# A minibinder against a FeoA-like domain

The starting design is a 75-residue helical minibinder that rests mainly through its second and third helices on the target, a ferrous iron transporter FeoA-like domain-containing protein.

Target sequence: MKKTLAGLKPGQSGVVDGLTAAGAVKRHFLDMGITKGVRITVERIAPFGDPIAVRLRGYSLSLRRDEAAKIELEG

Starting design: SPLRNYTRADFELLKKQLEEAQERFVKNLGDPKAKAEYKRLTSDMVDYARAGQSPEANEFLARNWDRTYEKMAEQ

Modelled complex:
Amino acid sequence: MKKTLAGLKPGQSGVVDGLTAAGAVKRHFLDMGITKGVRITVERIAPFGDPIAVRLRGYSLSLRRDEAAKIELEG
Amino acid sequence: SPLRNYTRADFELLKKQLEEAQERFVKNLGDPKAKAEYKRLTSDMVDYARAGQSPEANEFLARNWDRTYEKMAEQ
């Protein structure tokens, strides 16, 4: 199973290896700075497990869990 | 996205609605309607935060989730 951002717990980090999203969803990820080689840290998870707050490129961003599942991580 | 062309007034209204939904949820953790409304408004705030890349909205979400966890732990 490929490691994804959705599998990380608060305080864990990963480096983006690829995106399985396409079209407009992929474009949104790129516009938000989610590109190969970027380090993303999970800061918080909403009380119901969705969405999640992550940190990248010096700022915080909220991602839906199904979006995080499309962000593949190295290792 | 339900909120296009977001304004400051839109943000303040959404904050108020989300705080009210949070309060209803934490007062009755077993109420599926209160839970659903809180989740829906959380999603709306995520949409707002991403459309404008709003640090304020992301910080509000983080504090809102922390407060909810605190209230749930008091139960």
């Amino acid at each position: 199973m490929k490691k994804t951002l959705a599998g990380l717990k608060p305080g864990q980090s990963g480096v983006v290896d690829g995106l399985t999203a396409a079209g407009a969803v992929k474009r949104h990820f790129l516009d938000m700075g989610i590109t190969k080689g970027v380090r993303i840290t999970v800061e918080r998870i909403a009380p119901f497990g969705d969405p999640i707050a992550v940190r990248l490129r010096g700022y915080s961003l909220s991602l839906r869990r199904d979006e995080a599942a499309k962000i593949e991580l190295e290792g | 996205s339900p909120l296009r062309n977001y304004t400051r007034a839109d943000f303040e209204l959404l904050k108020k609605q989300l705080e009210e939904a949070q309060e209803r949820f934490v007062k009755n953790l077993g109420d599926p309607k209160a839970k659903a409304e809180y989740k829906r408004l959380t999603s709306d705030m995520v949409d707002y935060a991403r459309a404008g890349q709003s640090p304020e909205a992301n910080e509000f979400l983080a504090r809102n989730w922390d407060r909810t966890y605190e209230k749930m732990a008091e139960q």

Helix 2 runs from the target's Phe48 and Pro51 loop past Arg64 to Glu67. Helix 3 meets the target strand carrying Ser60 and Ser62, then covers the region around Arg44 and Pro47. All structures and effects on binding are computed, not measured. Each candidate is compared with the template, the best design so far.

## The proline-containing loop and the serine strand

Applied to the template, W65F is predicted to disfavor binding. In helix 3, Trp65 covers target Arg44 through Pro47 and Pro51 through Ala53, whereas phenylalanine reaches only Ala46, Pro47 and Pro51. The smaller ring probably covers too little of this largely nonpolar patch.

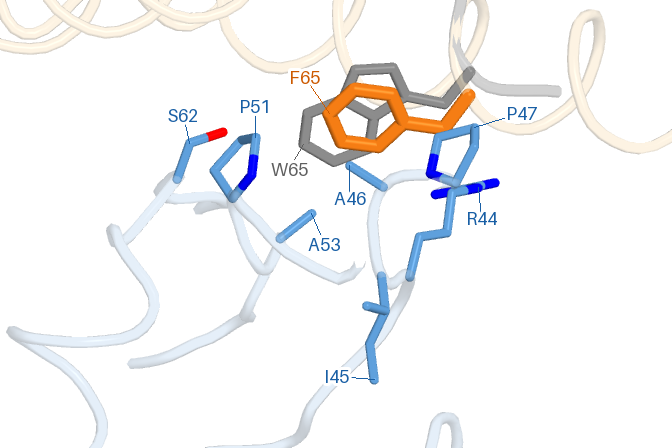
W65F is shown with the old side chain in gray, the new one in orange, and target residues, including Ala46, Pro47 and Pro51, in blue. Each close-up shows one of several predicted models, with close polar atoms joined by dashes; the discussion ignores those that don't recur across predictions.

The computed effect of N58K is negative for binding. Asn58, in helix 3, hydrogen-bonds to target Ser62 and the backbone of Ser60. Lysine keeps only the Ser60 bond, and binder Trp65 and Asp66 lose some packing. The missing link to Ser62 is a plausible cause.

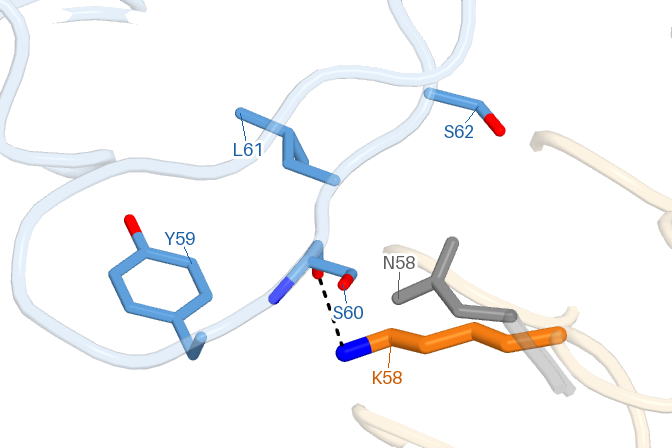
N58K is shown beside target Tyr59, Ser60, Leu61 and Ser62.

With N58L, predicted binding drops. Leucine touches target Ser60, but its side chain cannot form the asparagine's hydrogen bonds, and binder Trp65 loses contact with target Ile52 and Ala53. This strand appears to suit a polar partner.

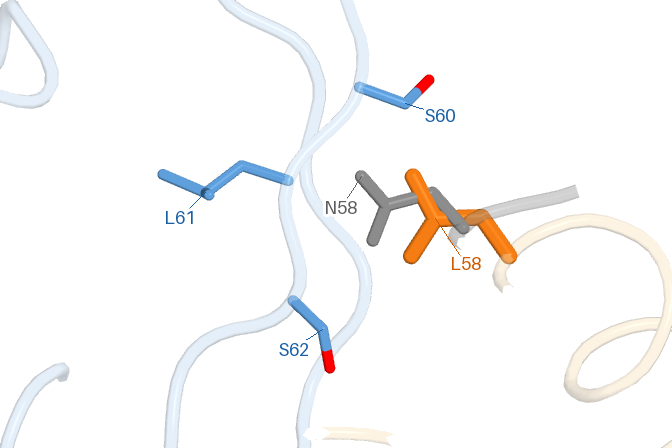
N58L is shown beside target Ser60, Leu61 and Ser62.

The T42W variant falls far short of the template in modelled binding. Thr42, in helix 2, sits against target Pro51, where tryptophan may be too bulky. The candidate cannot be placed reliably on the target, so crowding remains an inference.

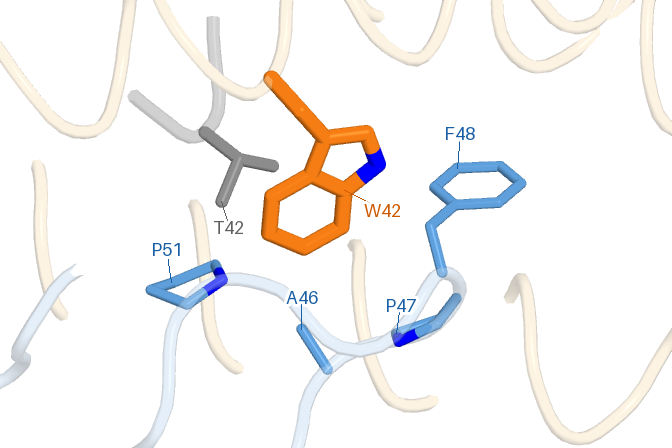
T42W is shown with target Pro47, Phe48 and Pro51.

K39F is expected to give a worse binder. Like the lysine it replaces in helix 2, phenylalanine lies against target Phe48, and it also reaches Asp50. Binder Trp65 loses contact with target Ile52, but these small shifts do not clearly explain the result.

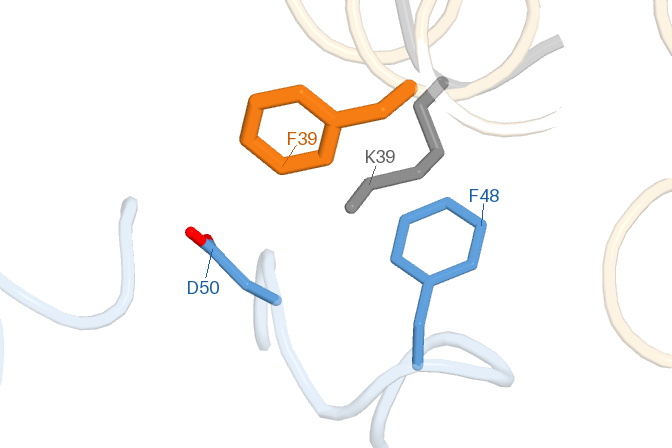
K39F is shown with target Phe48 and Asp50.

## Around the target's Arg44, Arg64 and Glu67

Introducing D66Y strongly disfavors predicted binding. Asp66, in helix 3, lies against target Arg44 and forms a salt bridge with it. Tyrosine removes the charge and adds bulk, but without a dependable model of the complex the cause is uncertain.

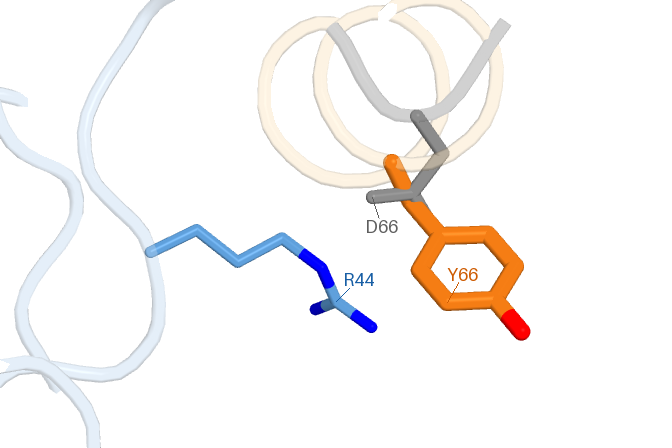
D66Y is shown beside target Arg44.

For V46W, the computed outcome is strongly negative. Val46, in helix 2, nestles against target Pro51 and Ser62. The tryptophan candidate has no well-defined binding position, possibly because the large ring does not fit there.

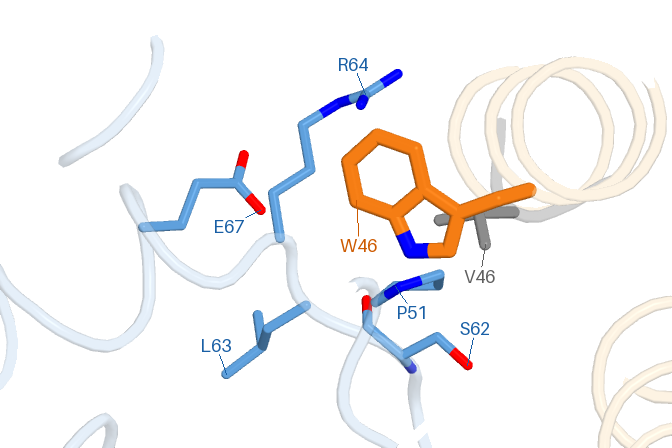
V46W is shown with target Pro51, Ser62 and Arg64.

Given K35R and R50I together, both in helix 2, modelled binding drops sharply. Arg35 preserves the contact with target Phe48. Arg50 touches target Met32 and Leu61, bonds to the Ser62 backbone and pairs with Glu67, whereas isoleucine meets only His28. Losing these polar links may matter, although neither mutation is tested alone.

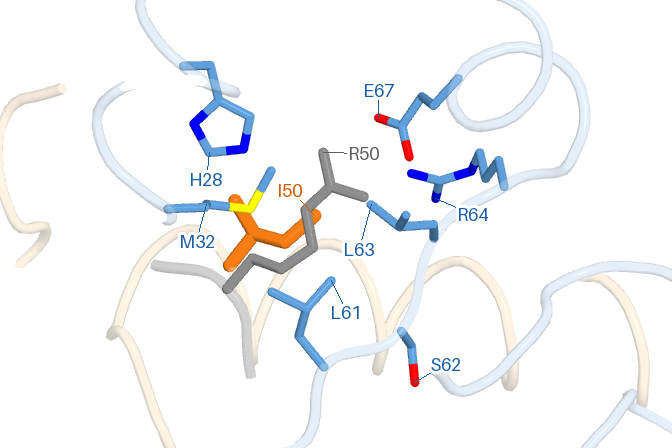
R50I is shown with target His28, Met32, Ser62 and Glu67.

The D47L variant is predicted to underperform the template. Asp47, in helix 2, forms a salt bridge with target Arg64, while leucine finds no lasting partner. Hydrogen bonds from the binder's Ser43 backbone to Arg64 and from its Asn58 to target Ser62 also disappear, suggesting that the charge pair steadies the wider interface.

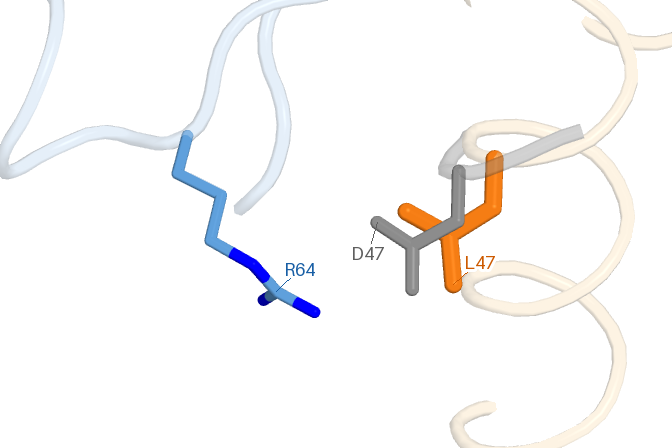
D47L is shown beside target Arg64.

Combining R50A and Y69P is expected to give a much worse binder. No reliable complex emerges. Alanine cannot reproduce the polar contacts of binder Arg50. Proline may distort helix 3, and it replaces a tyrosine that touches target Pro47 and bonds to the Ile45 and Ala46 backbone. Either mutation could be responsible, and the starting design remains the template.

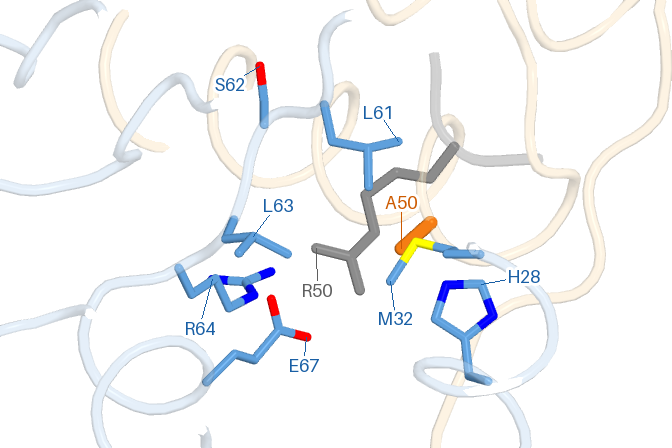
R50A is shown with target Met32, Ser62 and Glu67.

## The Ser62 strand and its flanks

Applied to the template, N58H favors predicted binding. Histidine gives up the bond to the target's Ser60 backbone, but lies along Ser60, Leu61 and Ser62 and hydrogen-bonds to both the backbone and side chain of Ser62. Its ring seems to combine packing and polarity as lysine and leucine do not. N58H is carried forward.

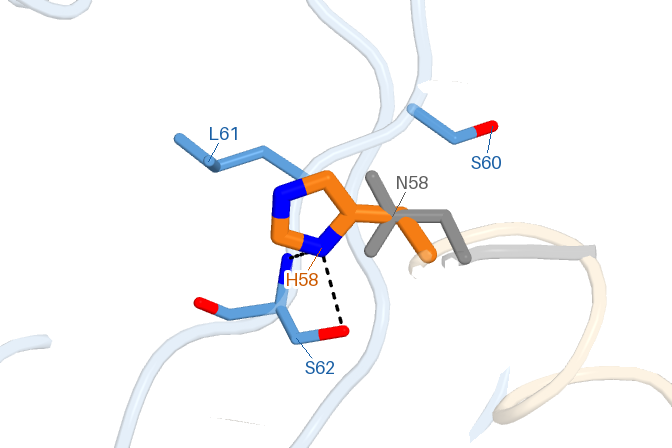
N58H is shown beside target Ser60, Leu61 and Ser62.

Against this new template, the computed effect of D66Q is about flat. Glutamine still rests on target Arg44 and replaces the salt bridge with a hydrogen bond, so a negative charge appears dispensable here. The template keeps Asp66.

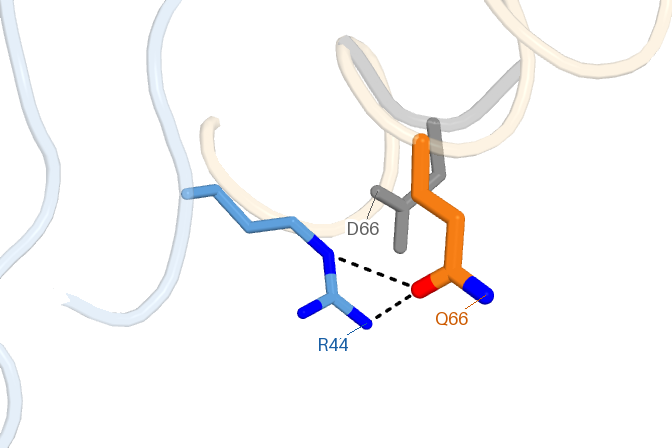
D66Q is shown beside target Arg44.

With R50Q, predicted binding rises. Glutamine retains the contacts with target Met32 and the Ser62 backbone, and hydrogen-bonds to His28 and Glu67. The Glu67 salt bridge is lost, but so is a positive charge close to target Arg64, which probably relieves repulsion. Binder Gln53 also gains a bond to the target's Asp31 backbone. R50Q joins the template.

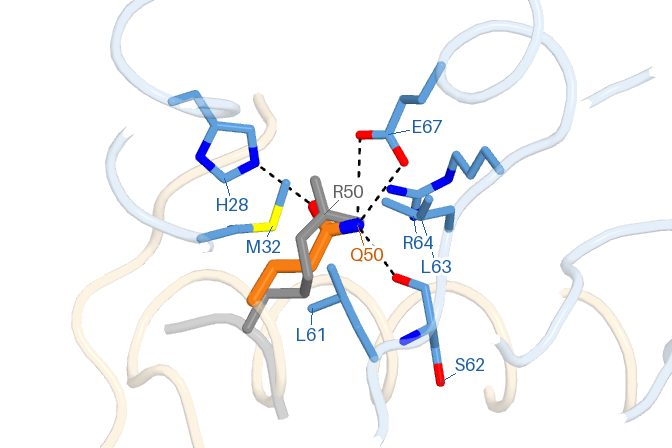
R50Q is shown with target His28, Met32, Ser62, Arg64 and Glu67.

The V46M variant underperforms the template in modelled binding. Valine now touches target Pro51 and Arg64. Methionine adds Ser62 and Leu63, but binder Gln53 loses its bond to target Asp31. As with tryptophan, extra bulk may disturb the seating of helix 2.

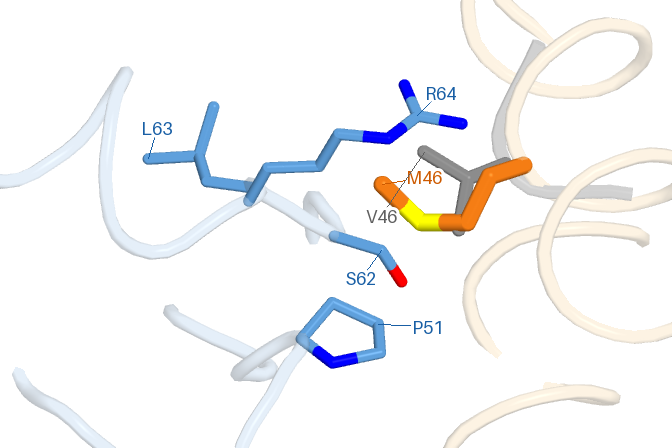
V46M is shown with target Pro51, Ser62, Leu63 and Arg64.

Pairing P55R with D66Q is expected to give a better binder. In helix 3, Arg55 reaches target Tyr59 where proline has no stable contact, and Gln66 again hydrogen-bonds to target Arg44. The neutral result for D66Q on an earlier template hints that Arg55 contributes, but P55R is not tested alone. Both mutations are kept.

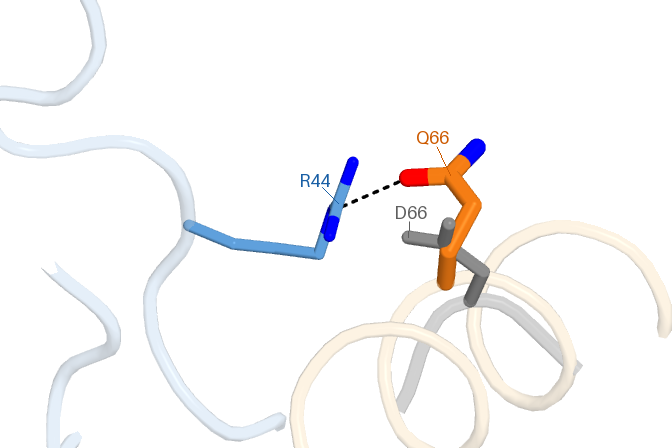
D66Q is shown next to target Arg44.

Together, Q50K and T68F strongly disfavor predicted binding. Lys50 forms a salt bridge with target Glu67, but loses His28, Met32 and the Ser62 backbone and returns a positive charge near Arg64. In helix 3, Phe68 touches target Pro47 as threonine does, while neighboring Tyr69 loses that contact. Binder His58 also loses a bond to Ser62. The effects of the two mutations cannot be separated.

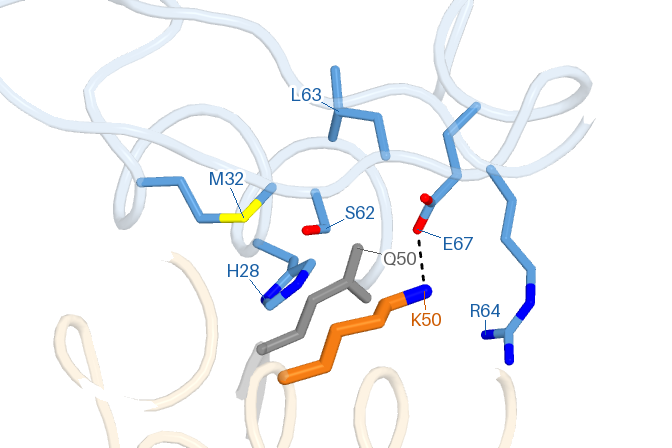
Q50K is shown with target His28, Ser62, Arg64 and Glu67.

## Helix 3 opposite the target's Arg44

The computed outcome of R63H is essentially neutral. Arginine and histidine alike only graze target Arg44, consistent with a peripheral position. The template keeps Arg63.

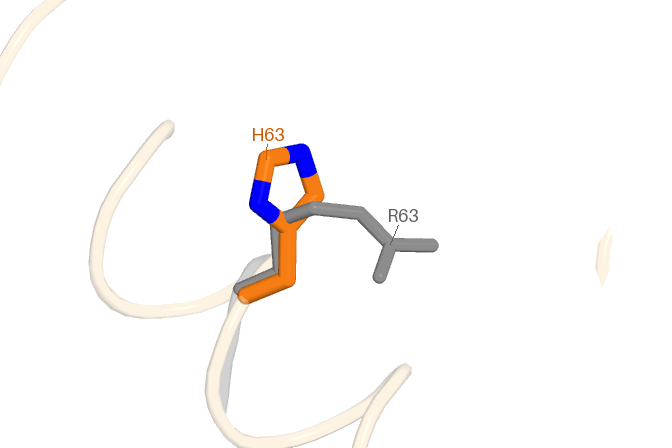
R63H is shown with no target residue near enough to be drawn.

Given W65F and Q66D, modelled binding drops. Phenylalanine gains target Arg44 but loses Pro47 and Ile52, aspartate restores the Arg44 salt bridge, and binder His58 loses a bond to target Ser62. The earlier single mutations point to the smaller ring as the likelier cause. Neither mutation is kept.

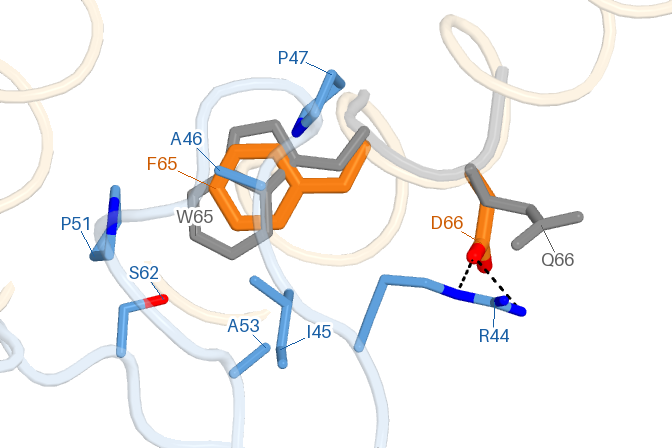
W65F and Q66D are shown with target Arg44, Ala46, Pro47, Pro51 and Ala53.

## The whole interface

The best design carries R50Q, P55R, N58H and D66Q. It is predicted to bind far better than the starting design, and its interface is modelled with confidence.

Final design: SPLRNYTRADFELLKKQLEEAQERFVKNLGDPKAKAEYKRLTSDMVDYAQAGQSREAHEFLARNWQRTYEKMAEQ

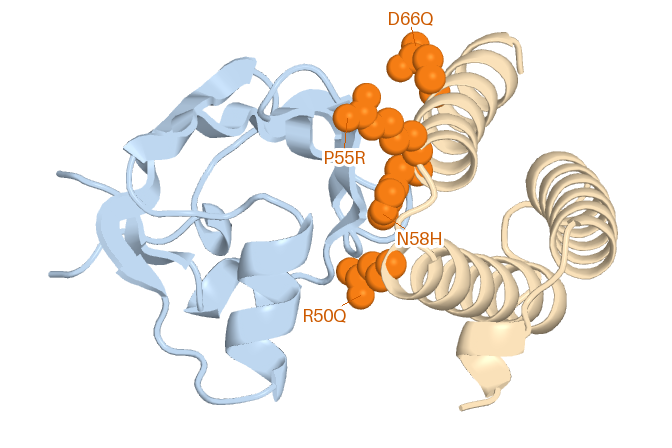
The final complex is shown with the target in pale blue, the binder in pale orange, and side chains that differ from the start as orange spheres.

On binder helix 3, the predictions favor tryptophan at 65 across the target's Pro47 and Pro51 patch, and histidine at 58 to pack along the strand and bond to Ser62. Binder position 66 accepts aspartate or glutamine opposite target Arg44, and arginine at 55, against target Tyr59, is favored together with Gln66. The binder's Tyr69 retains its bonds to the target backbone.

On helix 2, they favor neutral, polar glutamine at 50 between target His28 and Glu67, aspartate at 47 opposite target Arg64, and compact side chains at 42 and 46. The binder's Tyr38 and Lys39 cover target Phe48.

The predictions argue against added bulk at binder positions 42 and 46, phenylalanine at 39 or 65, tyrosine at 66, leucine at 47, leucine or lysine at 58, and probably a positive charge at 50.